Designing a minibinder for a universal stress protein from Haloarculaceae

The surface that the binder covers on this universal stress protein is built around a beta strand near the end of the chain, flanked by helices and loops. The binder is a 72-residue miniprotein. Every structure and every change in binding described here comes from computation, and none is confirmed by measurement.

Target sequence: MYDTILVPTDGSEVAVRAAREAFDLARATGATVHVVFVVDESASSFLLSGDSMAQVLDALEAEGESAVERALAAAGDVPTETTVVRGMKVSEAIEEYVDRHGIDLVVMGTRGRHGVDHLLGSTTERVLANVGVPTLVVGDDAADEV

Starting binder: MREINLEIKVGDVFLFLKEKEGGYYVLLARSSDPREAERAFARNEGEYLEKGETYEEAKEALFRALDERRAR

Co-folded model of the target and the binder:
Amino acid sequence: MYDTILVPTDGSEVAVRAAREAFDLARATGATVHVVFVVDESASSFLLSGDSMAQVLDALEAEGESAVERALAAAGDVPTETTVVRGMKVSEAIEEYVDRHGIDLVVMGTRGRHGVDHLLGSTTERVLANVGVPTLVVGDDAADEV
Amino acid sequence: MREINLEIKVGDVFLFLKEKEGGYYVLLARSSDPREAERAFARNEGEYLEKGETYEEAKEALFRALDERRAR
Repeated sequence: MYDTILVPTDGSEVAVRAAREAFDLARATGATVHVVFVVDESASSFLLSGDSMAQVLDALEAEGESAVERALAAAGDVPTETTVVRGMKVSEAIEEYVDRHGIDLVVMGTRGRHGVDHLLGSTTERVLANVGVPTLVVGDDAADEV
Repeated sequence: MREINLEIKVGDVFLFLKEKEGGYYVLLARSSDPREAERAFARNEGEYLEKGETYEEAKEALFRALDERRAR
């Protein structure tokens, strides 16, 4: 059914859970998974303060690479591609990737609010509103423990 | 009680998998606006499609509903 699944990751635990769901689905459908490591360039406006925040960007990239590695541990034999994208708006980077690579399904996590209601994170909300393919949003199981 | 949030936008509808008292439910809300869909989800105001006794049963039903709408 699906040929190509996109899993955006930002290093969060919910993004890792979304990757796990995507790999489970890919095994069931024979799809290829693209794991996209998204570096949020909006931190560069923070860096314009003249601080040596190159180390902060490096840490964010390393944390994201670690999250990708954890997601890839669930990959097994699923054909998988990884890439690094940067953008001032993470949702736009995701939308561009979907268009360029013919993605059939996006699987991503949400930042559901703990103990209040089920508001989506702003990136997820924008992807759901603007991406032209189905988007599976995976909730954060840890948020339900309270 | 744990609430499991899977949701899928397909065309002008959202499909939800929600854990609620006594089971797992697949719901449909007709909206292109994710905030409106989330309100319908939170209020159980969507159209009920299926109930599963387990998470996996409901997940299968969710993807079956997705496949049917994509095939159109």

At the start, the binder's first strand pairs with the target's strand, with binder N5, E7 and K9 making backbone hydrogen bonds to target G139, V137 and T135. The binder's first helix meets target L120, E125, L128 and A129, and its second helix reaches target Y2, E21, L25, P134 and L136. Each variant is made from the running best, initially this design.

Q: I need a binder at least as good as the running best. Does the E7D variant clear that bar?

A: No, it is predicted to fall short. Binder E7 pairs its backbone with target V137, but with the shorter aspartate the complex cannot be modelled reliably, so no contacts explain the loss. E7 stays.

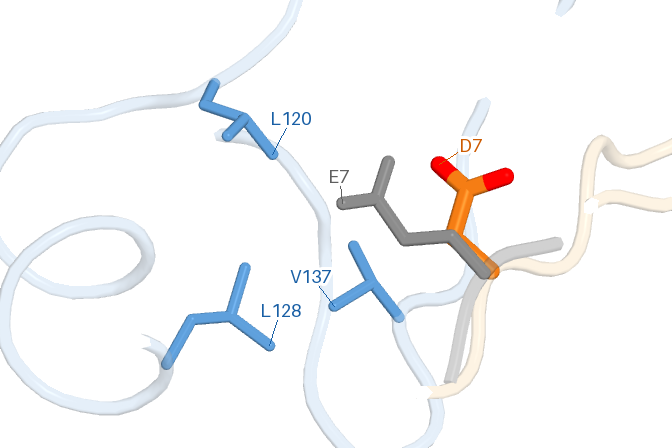
E7D near target L120, L128 and V137, with the old side chain gray, the new one orange and target residues blue. In every panel, a dashed line is a polar contact in that particular model; the description keeps to bonds found in a majority of the models.

Q: I'm tempted to drop E7L from the panel. Would that mean missing a better binder?

A: Yes, it is predicted to bind better. Leucine keeps the strand's backbone bond to target V137 and adds side-chain contact with target L128 and V137. These nonpolar neighbours probably suit a hydrocarbon better than a charge. E7L joins the running best.

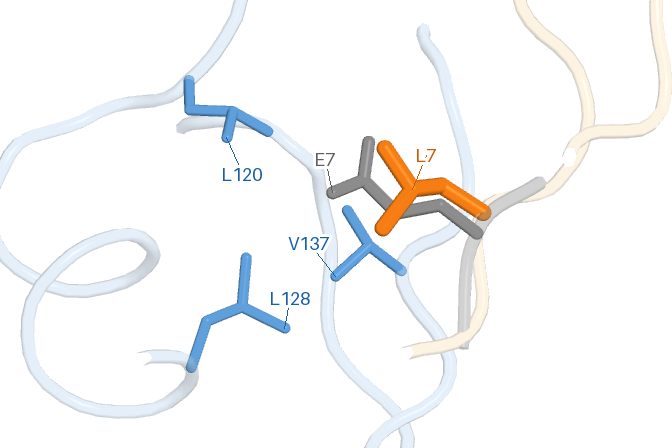
E7L beside target L120, L128 and V137.

Q: If the running best acquires L7H, which direction would binding move?

A: Downward, by the prediction. Binder L7 nestles against target L128 and V137, whereas histidine yields no trustworthy arrangement of the complex. A polar ring may suit this spot poorly, though there are no contacts to confirm it. L7 stays.

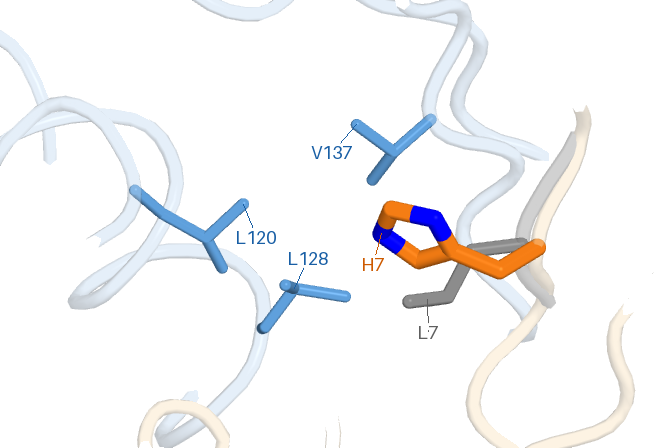
L7H beside target L120, L128 and V137.

Q: Does the R70L variant at least equal the running best?

A: No, its computed binding is weaker. Near the end of the binder's second helix, R70 lies against target Y2 and P134, and leucine touches only Y2. Arginine's longer reach probably matters here, so it stays.

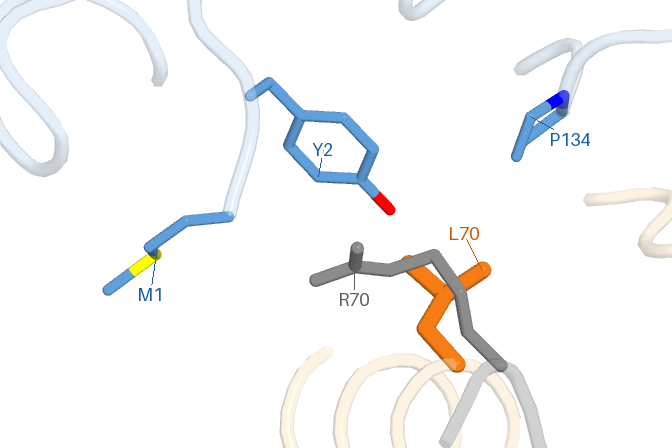
R70L with target M1, Y2 and P134.

Q: Would dropping E38Y mean missing a better binder?

A: No, it is expected to bind about the same. In the binder's first helix, E38 touches target L119 and L120 and hydrogen-bonds to the L119 backbone, but sits near the like charge of target E125. Tyrosine keeps the leucine contacts and loses both the bond and that repulsion, while binder D33 now lies near E125. These effects may cancel, and E38 stays.

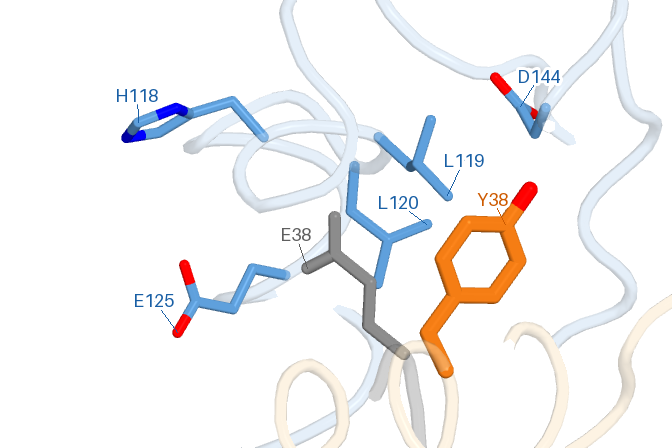
E38Y with target H118, L119, L120, E125 and D144.

Q: Suppose the running best acquires P34V. Which way would binding go?

A: Probably nowhere, as the prediction stays flat. P34 begins the binder's first helix, against target L128 and A129. Valine, also small and nonpolar, keeps both and adds target E125, while binder V10 meets target P134. The extra contact brings no clear benefit, and P34 stays.

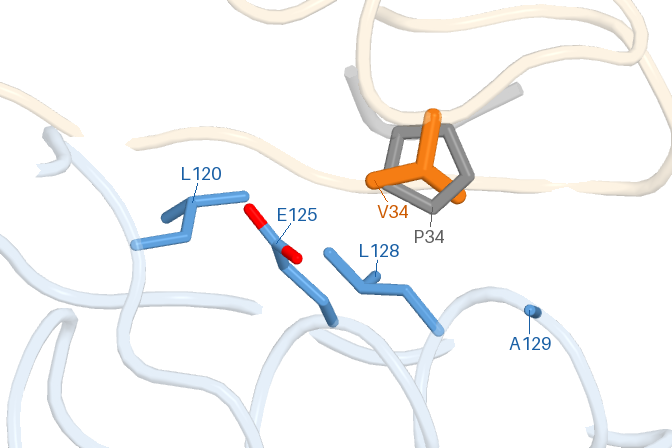
P34V with target L120, E125, L128 and A129.

Q: Does a variant with both K9F and P34W hold its own against the running best?

A: No, it is predicted to bind less well. In the binder's strand, F9 still touches target L128 but loses lysine's hydrogen bonds to the backbones of target L128 and T135. Binder W34 keeps L128 and trades target A129 for L120 and E125. The lost bonds may be responsible, but this variant cannot separate the replacements. Neither is kept.

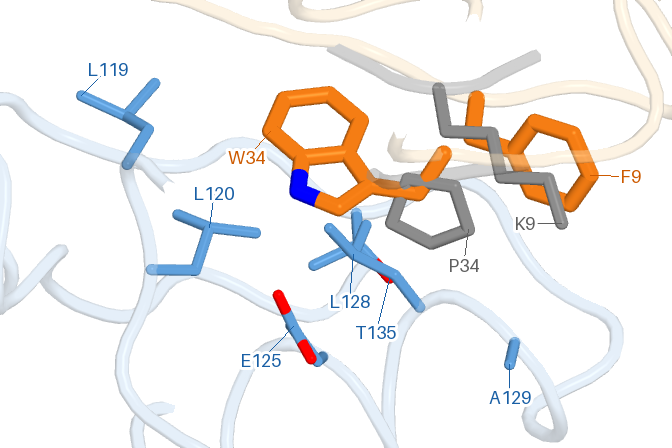
P34W and K9F with target L119, L120, E125, L128, A129 and T135.

Q: If I leave M1Q off the panel, do I lose a better binder?

A: No, its modelled binding is about the same. The binder's first residue lies in a loop and makes no lasting target contact as methionine or glutamine, which probably explains the indifference. M1 stays.

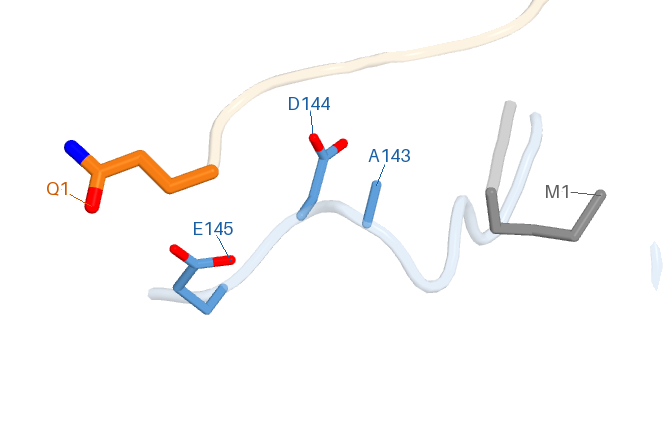
M1Q with target A143, D144 and E145, the old binder laid onto the new pose.

Q: Where would binding move if the running best acquired I8T and Y55R?

A: Downward, the prediction says. In the binder's strand, threonine exchanges isoleucine's nonpolar contact with target L136 for a hydrogen bond to the target T135 backbone, and binder K9 loses its pairing with T135. On the second helix, R55 forms a salt bridge to target E21 in place of tyrosine's hydrogen bond. Either replacement could be at fault, and neither is kept.

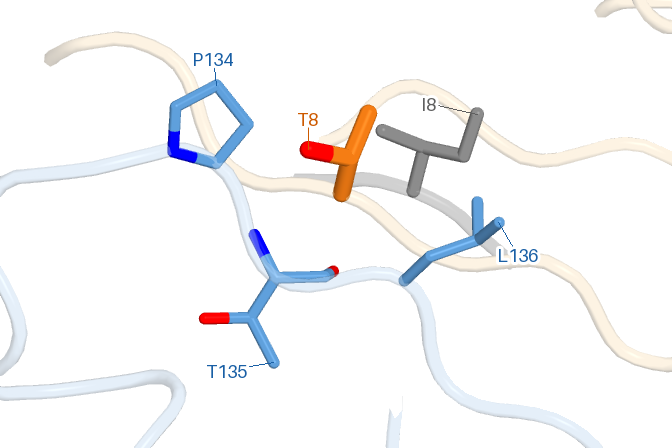
I8T with target P134, T135 and L136.

Q: I need to match or beat the running best. Does K9F alone do that?

A: No, it is computed to fall short. Binder F9 keeps the pairing with target T135 and the contact with target L128, but its ring cannot replace lysine's hydrogen bond to the L128 backbone. Binder L7 also loses touch with L128, perhaps crowded out. K9 stays, and the earlier double variant's decline need not involve P34W.

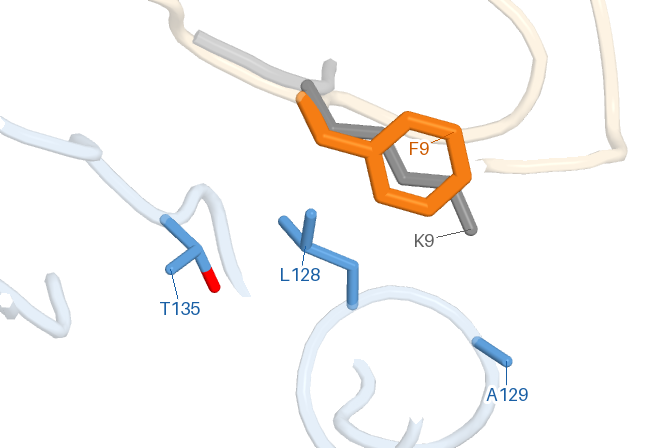
K9F with target L128, A129 and T135.

Q: Would skipping L7Q cost me a better binder?

A: No, predicted binding declines. Glutamine keeps the binder strand's backbone bond and side-chain contact with target V137 but lets go of target L128. Since the pairing survives, leucine's advantage probably lies in its nonpolar side chain. L7 stays.

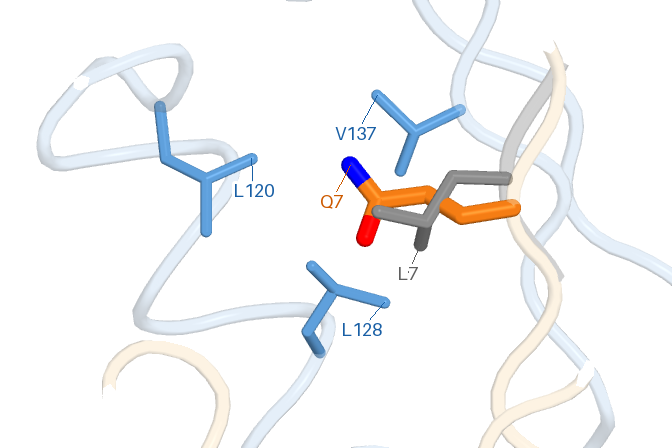
L7Q beside target L120, L128 and V137.

Q: What would P34A do to the running best's binding?

A: Very little, by the prediction. At the start of the binder's first helix, alanine keeps proline's contact with target L128 and gives up target A129. Together with the valine result, this suggests that several small side chains serve equally well. P34 stays.

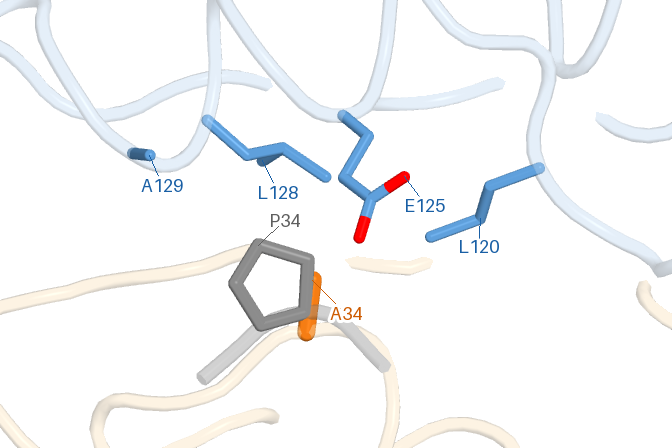
P34A with target L120, E125, L128 and A129.

Q: Is the L66E variant at least as good as the running best?

A: Yes, it is predicted to match it. On the binder's second helix, L66 leans against target Y2, and glutamate hydrogen-bonds to it instead. Tyrosine offers both a ring and a hydroxyl, which may let it accept either partner. With no gain, L66 stays.

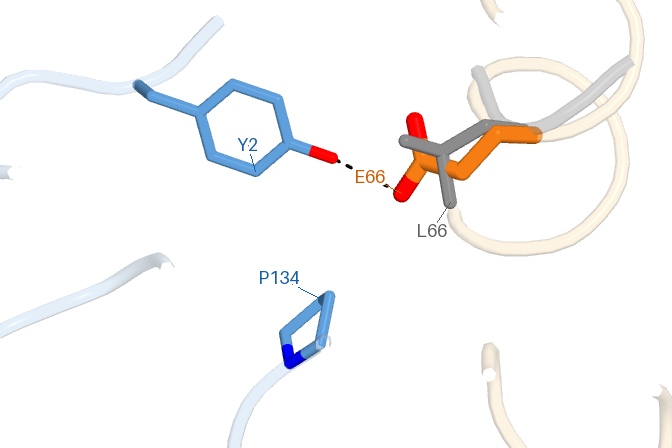
L66E with target Y2 and P134.

Q: I'm tempted to set K9N aside. Would I miss a better binder?

A: Yes, it is expected to bind better. Asparagine still touches target L128 but loses lysine's bond to its backbone, and a side-chain bond to the target T135 backbone replaces the usual strand pairing. Binder I8 gains target P134, and binder E38 gains target H118. Since phenylalanine also loses the L128 bond and fares worse, a compact polar side chain may be what helps. K9N is carried forward.

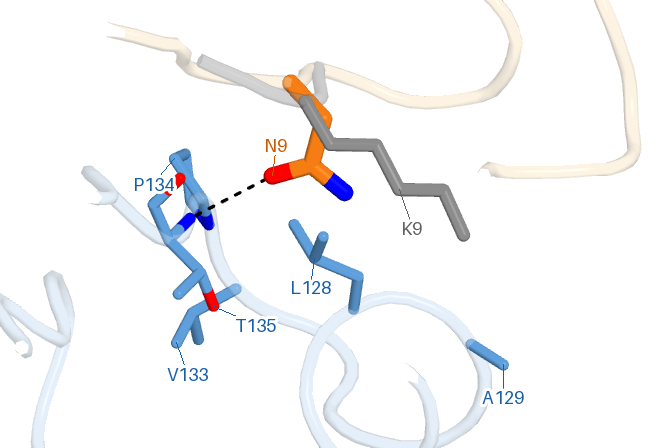
K9N with target L128, A129, V133, P134 and T135.

Q: If the running best acquires I8L, which direction would binding move?

A: Upward, by the prediction. Binder I8 touches target P134, T135 and L136, and leucine only L136. However, binder N9 returns to backbone pairing with T135, and binder V10 settles against target V133 and P134. Moving the side-chain branch away from the backbone may let the strand seat better. I8L is carried forward.

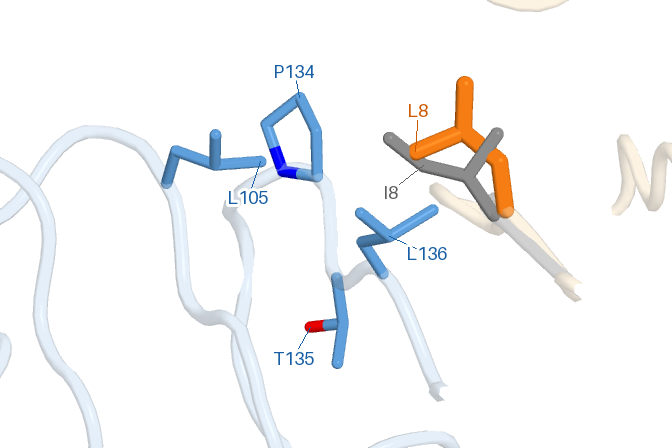
I8L with target L105, P134, T135 and L136.

Q: Does the Y55W variant reach the standard of the running best?

A: No, it is predicted to fall far short. On the binder's second helix, Y55 rests against target E21 and hydrogen-bonds to it, while tryptophan only grazes it. Binder V10 also loses target V133 and P134. The bulkier ring, lacking a hydroxyl, probably removes an anchor and unsettles the wider interface. Y55 stays.

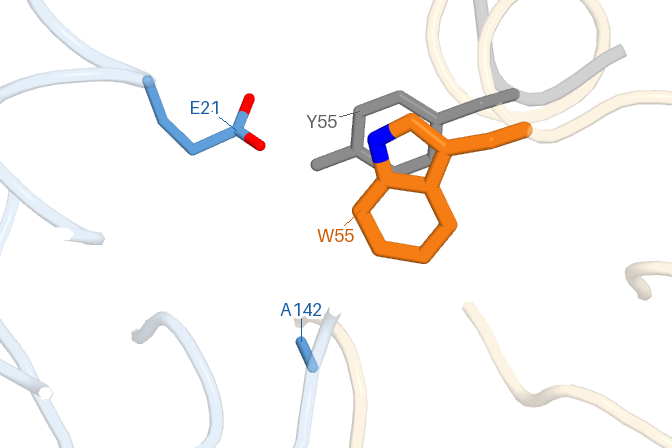
Y55W with target E21 and A142.

Q: Would discarding the variant with E3S and E38M mean missing a better binder?

A: Yes, its computed binding is stronger. In the binder's opening loop, E3 brushes target D141 and A143, and serine brushes only D141. In the first helix, methionine keeps contact with target L120, giving up target L119 and glutamate's hydrogen bonds to both backbones. Shedding negative charge may help against this acidic target, although E38Y brings no gain and neither replacement is tested alone. Both are carried forward.

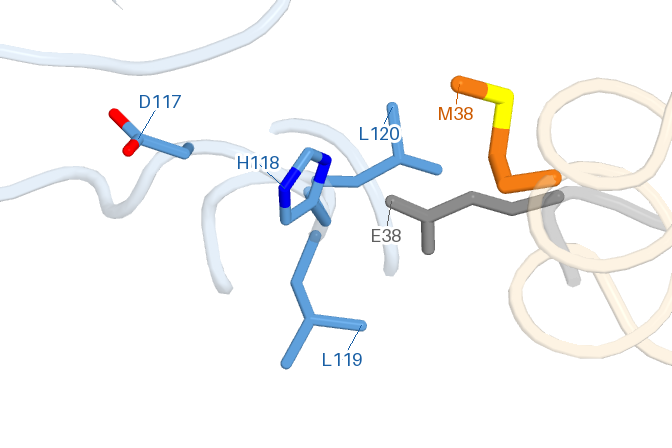
E38M with target D117, H118, L119 and L120.

Q: Which way would binding move if the running best acquired N9R?

A: Downward, according to the model. Arginine keeps the strand's contacts with target L128 and T135 and adds a hydrogen bond to the L128 backbone. Yet the binder shifts, its V10 losing target V133 and its F63 losing target Y2. The long side chain probably costs more in fit than the bond returns. N9 stays.

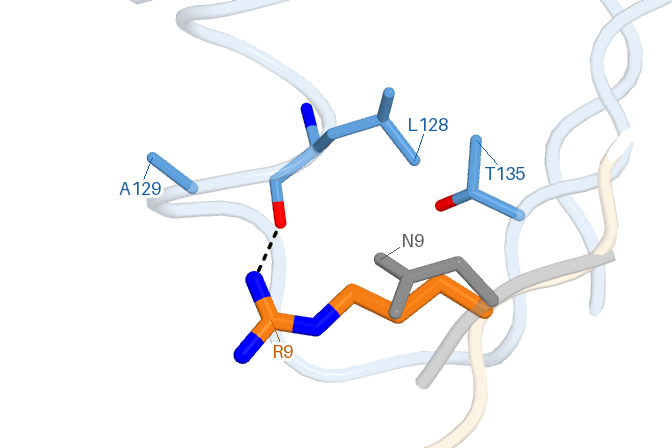
N9R with target L128, A129 and T135.

The best design overall carries E3S, E7L, I8L, K9N and E38M. It is predicted to bind far better than the start, with a confidently modelled interface.

Final binder: MRSINLLLNVGDVFLFLKEKEGGYYVLLARSSDPREAMRAFARNEGEYLEKGETYEEAKEALFRALDERRAR

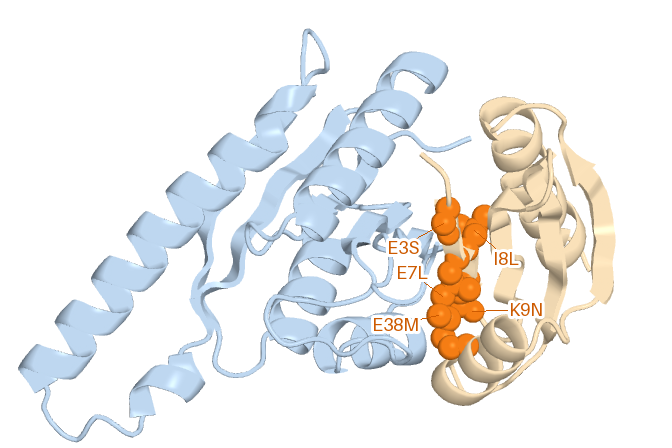
The whole final complex, with the target pale blue, the binder pale orange and side chains that differ from the start as orange spheres.

For this target, the predictions favor a binder strand whose positions 5, 7 and 9 pair with target G139, V137 and T135. They favor leucine at binder 7 over charged or polar residues, leucine at 8 against target L136, and compact asparagine at 9 over lysine, arginine or phenylalanine. Binder L6 and V10 extend the nonpolar contact, though neither is varied.

On the helices, the predictions favor keeping binder Y55 bonded to target E21 and R70 reaching target P134, and avoiding tryptophan at 55 above all and leucine at 70. Binder R35 and K59 form salt bridges with target E125 and E21, and binder F63 covers target Y2, L25, L105 and L136, but their importance is untested. Uncharged S3 and M38 are favored as a pair, while binder positions 1, 34 and 66 tolerate the single replacements tried. Throughout, a side chain that lets the strand sit well appears to be worth more than one that simply adds a contact.